Variants of a minibinder against FlgB

The target was the bacterial flagellar basal body rod protein FlgB.

Target sequence: METNLPGLSGLTQLLDTSALRHRVIAQNVANVNTPGYRRQTVAFESDLARALASPTSDAPVRSRVVTSDGPERADGNTVDIDREMNDMNKNALLYQAATQIMASRIASLRAAIAGR

Starting binder sequence: SLKGQLRAEPAQFARDLAKFQRLDAKYHNARQRLKREGAPPAEEQAVLQKQVANYLDKSRKFEAHHRSVTRLVKLRHQ

This is the structural model for those sequences.
């Protein structure tokens, strides 16, 4: 057995990417009043939804932090706190779903091992 | 048990998320009302600071949940 079981490796990558996104959202929120601050986002290869739909995949999930262009206020700040709230809610729901799938996958693996 | 611990984490996470969402909705609605009524900017700023504090509290709880989940996964491989 490897530390990167099939499917669990993909789920772990999703959880780590979601945690990164959450930290970036928190950073944006902390800078909502910082003149000139540019909103940051996590650019994610396009398949988060596909990864959640097929959590057995070992395909690598890649992410990077990028500056998001968008409407800016007079001070140059591009943070919209209500957009950050929406993104945080979506991210938290995806994280919760991924942990539930992880728990189910581990339970299935333990049942298979015990049944041996 | 690791299985029990992993199942308990989603329930606690869901409760923390619901609390966050309720407080955020409260502050969002208060800010929107203050904007519509033309309230002094200081009043909206005070509510915004509470909204920011709620986000940062959720961020700390999210990090703790993530660390706990990651630790449980690593214990499986040790």
């Amino acid at each position: 057995m490897e530390t990167n079981l099939p499917g669990l490796s993909g789920l772990t990558q999703l959880l780590d990417t979601s945690a990164l996104r959450h930290r970036v959202i928190a950073q944006n929120v902390a800078n909502v009043n910082t003149p000139g601050y540019r909103r940051q986002t996590v650019a994610f290869e396009s398949d988060l939804a596909r990864a959640l739909a097929s959590p057995t995949s070992d395909a690598p999930v890649r992410s990077r932090v990028v500056t998001s262009d968008g409407p800016e206020r007079a001070d140059g700040n591009t943070v919209d706190i209500d957009r950050e709230m929406n993104d945080m809610n979506k991210n938290a729901l995806l994280y919760q779903a991924a942990t539930q799938i992880m728990a189910s996958r581990i339970a299935s693996l333990r049942a298979a091992i015990a049944g041996r | 048990s690791l299985k029990g611990q992993l199942r308990a984490e989603p329930a606690q996470f869901a409760r923390d998320l619901a609390k966050f969402q309720r407080l955020d909705a409260k502050y969002h609605n208060a800010r929107q009302r203050l904007k519509r009524e033309g309230a002094p900017p200081a009043e909206e700023q005070a509510v915004l600071q509470k909204q920011v504090a709620n986000y940062l509290d959720k961020s700390r709880k999210f990090e703790a949940h993530h660390r706990s989940v990651t630790r449980l996964v690593k214990l499986r491989h040790q």

All structures and all effects on binding described here were predicted by computation, and none was measured.

The first variant carried K3M in the binder's first helix, where lysine only grazed target R110. The mutation was predicted to be helpful, and this variant became the working design. Methionine lay against target I106, A107 and R110. A flexible nonpolar chain probably suited this patch better than a positive charge beside an arginine.

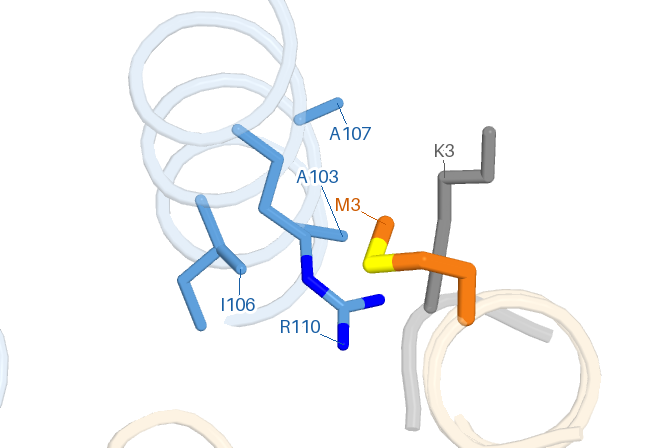
K3M near target A103, I106, A107 and R110, with the old side chain gray, the new one orange and target residues blue. Here and below, any dashes link polar atoms that lie close in one sampled model; the text follows the consensus of the predictions, so the two can differ.

F20L changed a first-helix phenylalanine that rested on target M85 and M88. It was predicted to be harmful, so F20 stayed. Leucine made no lasting contact, which suggested that the longer, flatter ring was needed to reach the methionines.

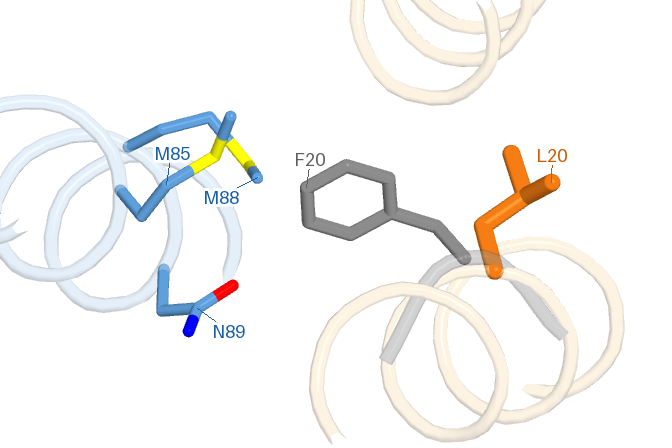
F20L near target M85, M88 and N89.

The next variant combined D24S in the first helix with Q49L and F62V in the second. Binder D24 had touched target M85, Q49 had brushed target N33, and F62 had sat among target A19, H22 and Y95. The set was predicted to be very harmful and was dropped. The binder could no longer be placed reliably, so there were no new contacts to read. Replacing a large ring with valine, which is small and poorly suited to helices, was a plausible cause, but the mutations were not tested separately.

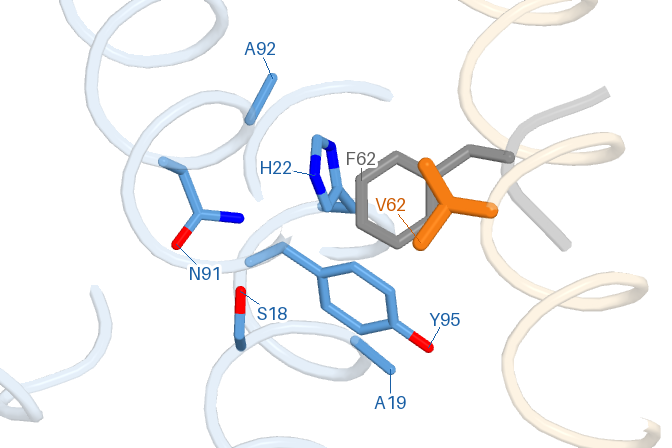
F62V near target S18, A19, H22, N91, A92 and Y95.

Y55G removed a second-helix tyrosine that pressed against target I25, A26, V29, M85 and M88. Predicted to be very helpful, it entered the working design. Glycine hardly reached target M85 and M88, but binder L56 now met target A26 and A30, and binder F20 met target N89, while binder P10 left target Q100. The tyrosine may have been too bulky, holding its neighbors away from the surface. A residue can touch a great deal and still fit poorly.

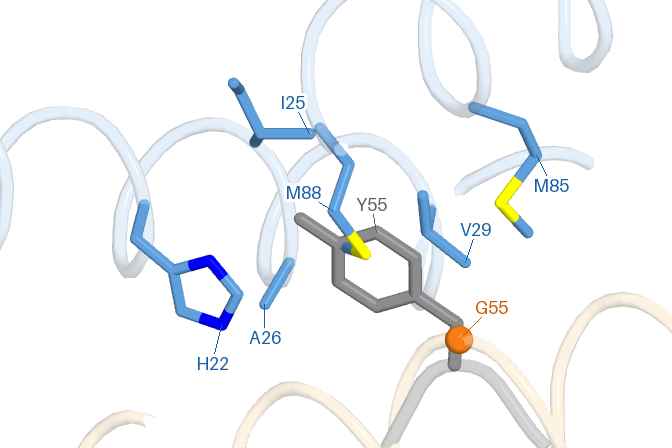
Y55G near target H22, I25, A26, V29, M85 and M88.

L6I, D24M and F62L came together. Binder L6 had skimmed target I106, D24 had touched target M85, and F62 had contacted target A19, H22, A92 and Y95. The combination was predicted to be harmless but no improvement, and it was not kept. Isoleucine reached target A103, methionine spanned target M85 and N89, and leucine kept the ring's partners except A92. Binder L56 lost target A30. Leucine seemed able to do much of the ring's work, though gains and losses may have cancelled.

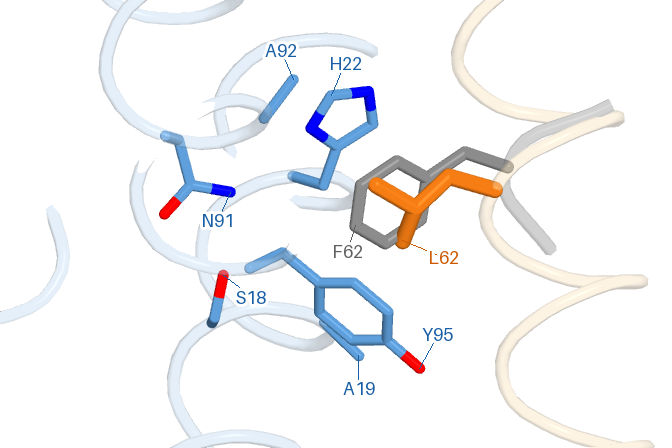
F62L near target S18, A19, H22, N91, A92 and Y95.

Another variant introduced L2W and M3W at the start of the first helix and V52W in the second. Binder L2 had grazed target R110, M3 had rested on target I106 and A107, and V52 on target V29. The tryptophans were predicted to be strongly harmful as a group and were discarded. Binder W2 met target I106, W3 added target R110, and W52 lay on target V29 and V32, hydrogen bonding to the V29 backbone. Binder P10 gained target T99 and Q100, but binder L56 lost target A26 and binder H65 lost target Y95. The added bulk may have shifted the second helix, although no single mutation could be blamed.

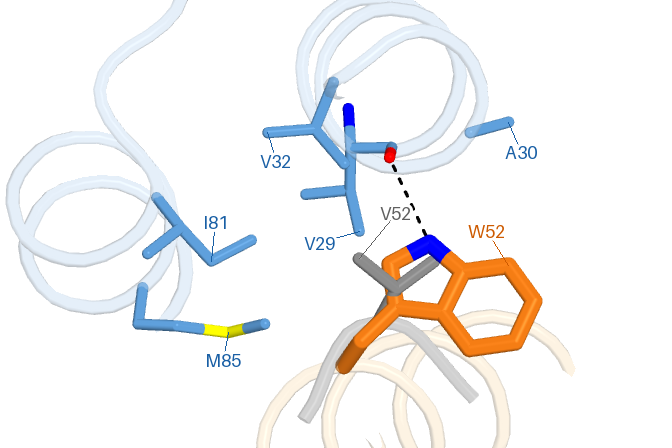
V52W near target V29, A30, V32, I81 and M85.

K58F, R76L and H77T all fell in the second helix. Binder K58 had leaned on target M88, R76 had touched target I106 while close to the like charge of target R110, and H77 had no consistent partner. Together they were predicted to be helpful, and all joined the working design. Phenylalanine fitted against target H22, M88 and A92, leucine against target R110, and threonine against target T3, L5 and I106. Binder P10 gained target T99 and Q100, and binder T70 gained target M1, while binder H65 lost target Y95. Fuller nonpolar packing and relief of charge repulsion could both have contributed.

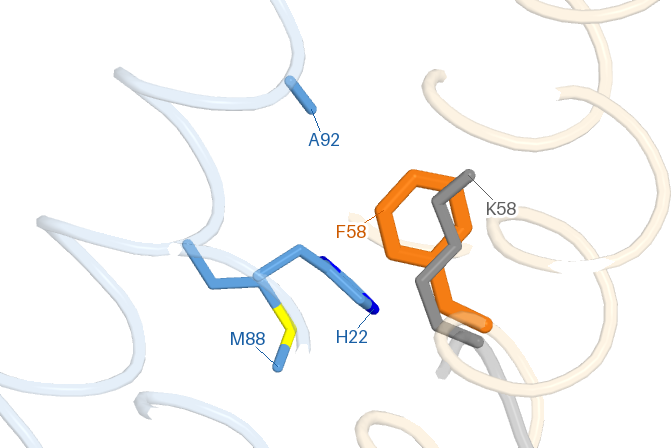
K58F near target H22, M88 and A92.

V73T altered a valine late in the second helix that contacted target M1, M102 and I106. The predicted effect was neutral, and valine was retained. Threonine lost target M1 but held the others, presumably because its branched shape resembles that of valine.

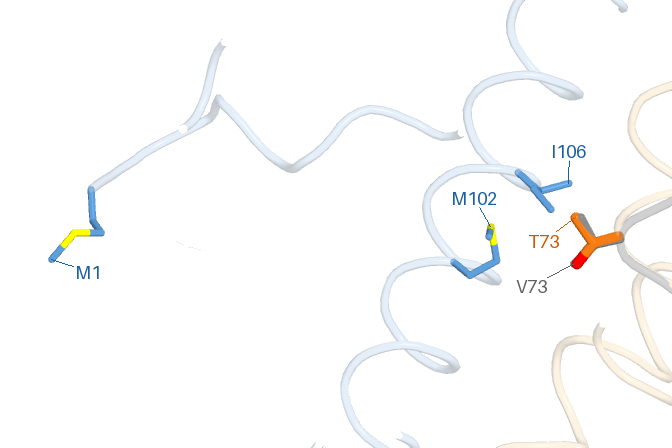
V73T near target M1, M102 and I106.

K26E and H28R in the first helix were tried with Q45E in the second. Binder K26 had no regular partner, H28 hydrogen bonded to target D82, and Q45 to target N33. This set was predicted to be harmless, and the working design stayed as it was. E26 remained free of the target, arginine lay against target D82, and E45 preserved the bond to target N33. Binder Q51 gained a hydrogen bond to target D82, so one polar arrangement apparently stood in for another.

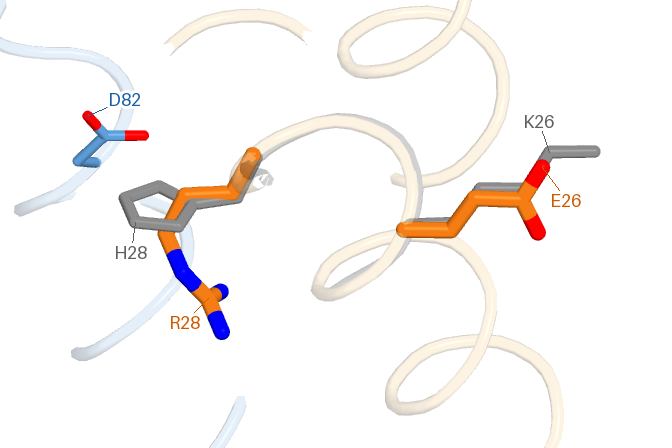
H28R and K26E, shown with target D82.

E63Y replaced a second-helix glutamate that formed a salt bridge with target R23. It was predicted to be neither helpful nor harmful and was set aside. Tyrosine lay along target H22 and R23 and hydrogen bonded to the backbone of target A19 and R23, while binder F62 lost target A92. The new contacts probably just repaid what was lost.

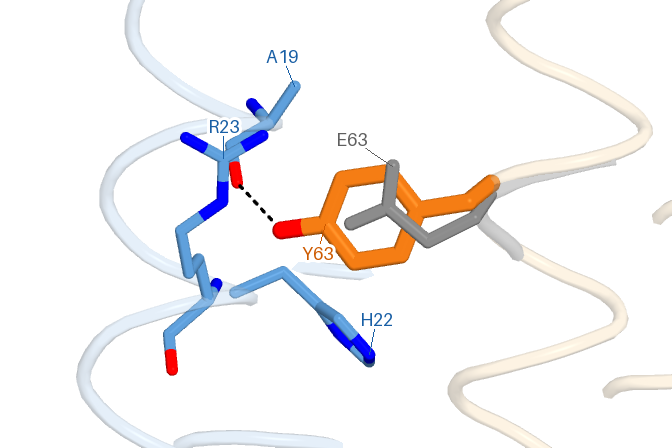
E63Y near target A19, H22 and R23.

S68I changed a second-helix serine with no persistent target contact. Predicted to be harmless, it was not carried forward. Isoleucine found no partner either, and binder M3 slipped off target I106. A nonpolar side chain presumably had little to offer where no target surface was within reach.

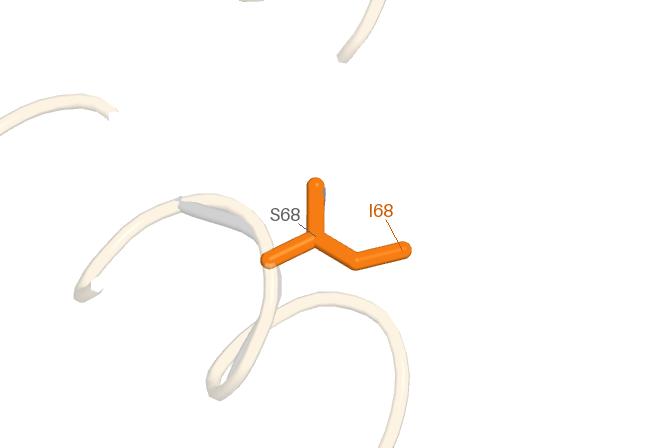
S68I, with no target residue close enough to be drawn.

H66F exchanged a second-helix histidine that sat against target L15, A19 and Y95 and hydrogen bonded to target D16 and Y95. The exchange was predicted to be neutral, so histidine remained. Phenylalanine kept the packing without the hydrogen bonds, while binder M3, F62 and V73 lost target I106, A92 and M102, respectively. Filling this space with a ring appeared to matter more than the ring's polarity.

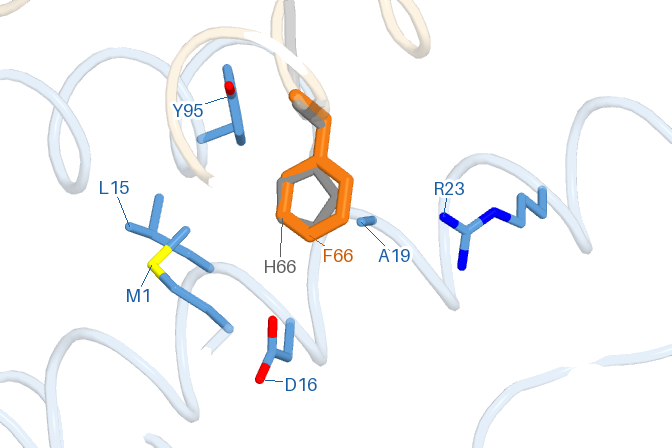
H66F near target M1, L15, D16, A19, R23 and Y95.

M3I, P10G and V73F involved both helices. Binder M3 had covered target A103, I106 and A107, P10 had touched target T99 and Q100, and V73 had met target M1, M102 and I106. Overall the mutations were predicted to be harmless, and none was adopted. Isoleucine and glycine fell out of contact, whereas phenylalanine kept valine's partners and added target L15, T99 and A103. Binder H65 gained target Y95 as binder F13 lost it, and binder H66 lost target L15 and D16. The larger ring may have offset the losses elsewhere.

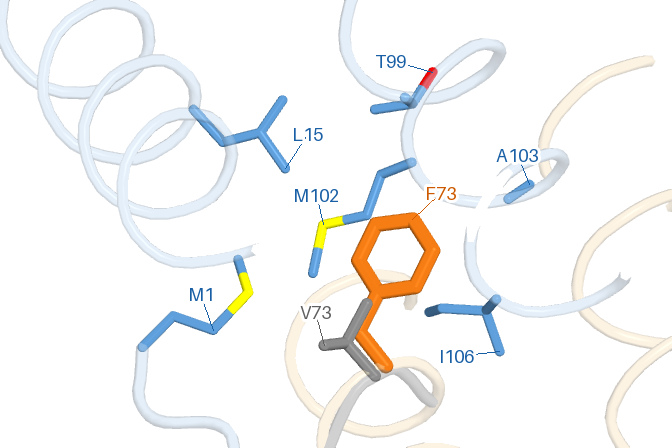
V73F near target M1, L15, T99, M102, A103 and I106.

T77Q lengthened a residue near the binder's C-terminus that touched target T3, L5 and I106. Its predicted effect was neutral, and the working design kept threonine. Glutamine still lay on target T3 and L5, and it hydrogen bonded to T3 and to the backbone of target E2, N4 and L5. Binder L76 took over target I106. Bonds to a terminal loop may have earned little because such loops tend to be mobile and well hydrated.

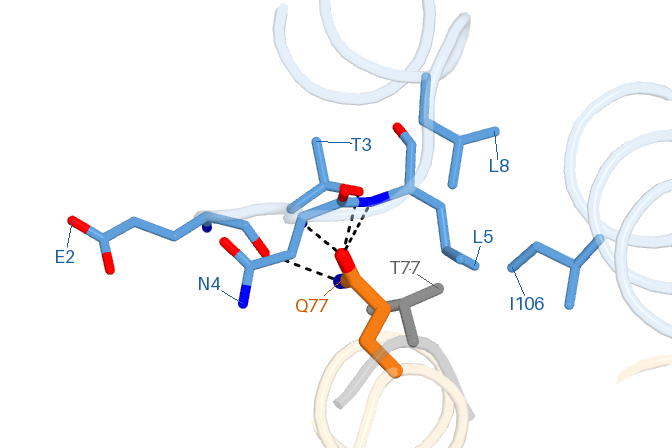
T77Q near target E2, T3, N4, L5, L8 and I106.

Q21N shortened a first-helix glutamine that touched and hydrogen bonded to target N89. The mutation was predicted to be harmless and was left out. Asparagine maintained both interactions, although binder M3, F20 and Q51 lost target I106, N89 and M85, respectively. Either amide seemed long enough for the job.

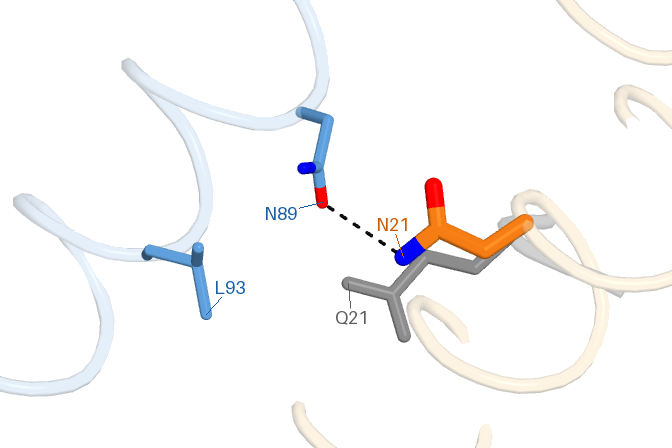
Q21N near target N89 and L93.

R31N replaced a first-helix arginine that formed a salt bridge with target D82. The change was predicted to be neutral, and arginine stayed. Asparagine had no stable partner, which implied that the salt bridge contributed little.

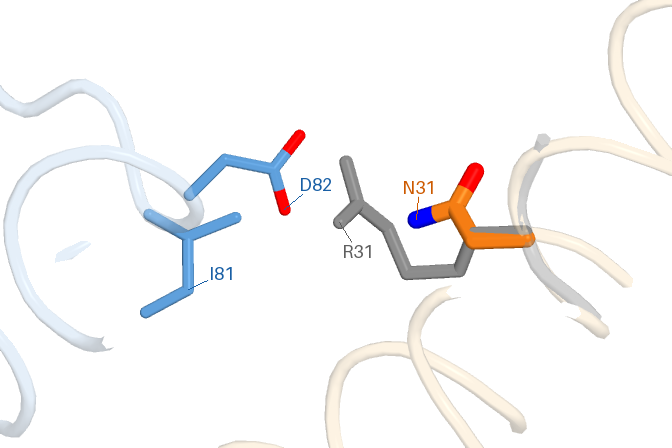
R31N near target I81 and D82.

R31M, L56E and V73A were then combined. Binder R31 had paired with target D82, L56 had covered target A26, V29 and A30, and V73 had contacted target M1, M102 and I106. Predicted to be harmless, the set was not taken up. Methionine lost contact, glutamate only brushed target A30, and alanine scarcely reached target I106. Binder Q21 and Q51 also stopped packing against target N89 and M85, respectively. The contacts did not explain why these losses were tolerated.

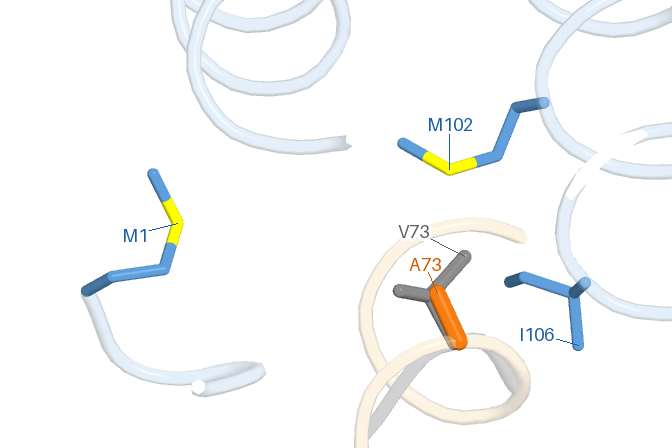
V73A near target M1, M102 and I106.

V52A trimmed a second-helix valine that rested on target V29. It was predicted to be neutral, leaving the working design unchanged. Alanine made only glancing contact with target V29, V32, I81 and M85, so valine's packing here was probably dispensable.

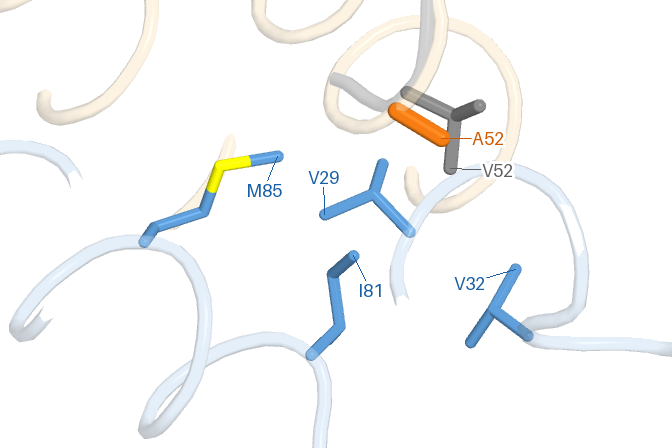
V52A near target V29, V32, I81 and M85.

The best design overall carried K3M, Y55G, K58F, R76L and H77T, and it was predicted to bind far better than the start, with a confidently modelled interface.

Final binder sequence: SLMGQLRAEPAQFARDLAKFQRLDAKYHNARQRLKREGAPPAEEQAVLQKQVANGLDFSRKFEAHHRSVTRLVKLLTQ

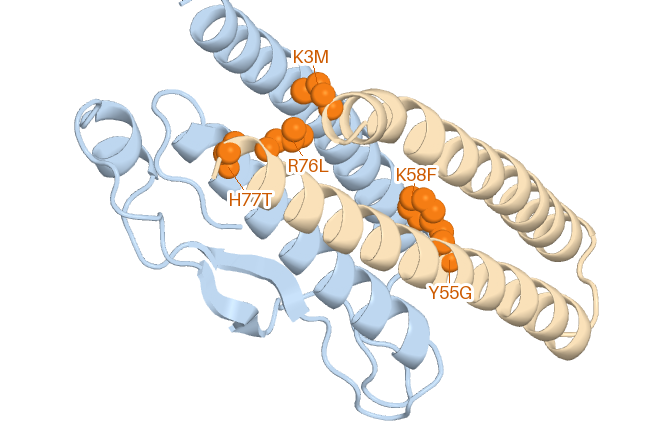
The whole final complex, with the target pale blue, the binder pale orange and the side chains that differ from the start as orange spheres.

The predictions favored a largely nonpolar binder face with side chains sized to the target's helices. The clearest preferences were for methionine over lysine at binder position 3, beside target I106 and A107, for phenylalanine over leucine at 20, against target M85 and M88, and for glycine over tyrosine at 55. Phenylalanine at 58, leucine at 76 and threonine at 77 were favored as a group. Along target A19 and Y95, the predictions accepted phenylalanine or leucine at binder position 62 and histidine or phenylalanine at 66. The polar contacts of binder positions 21, 28, 31, 45 and 63 could be altered at little predicted cost, and position 73 tolerated a range of sizes.

The predictions argued against bulk at binder position 55, loss of the ring at 20 and, probably, positive charge near target R110. Valine at binder position 62 and tryptophans at 2, 3 and 52 also looked best avoided, though each appeared only within a combination predicted to be harmful.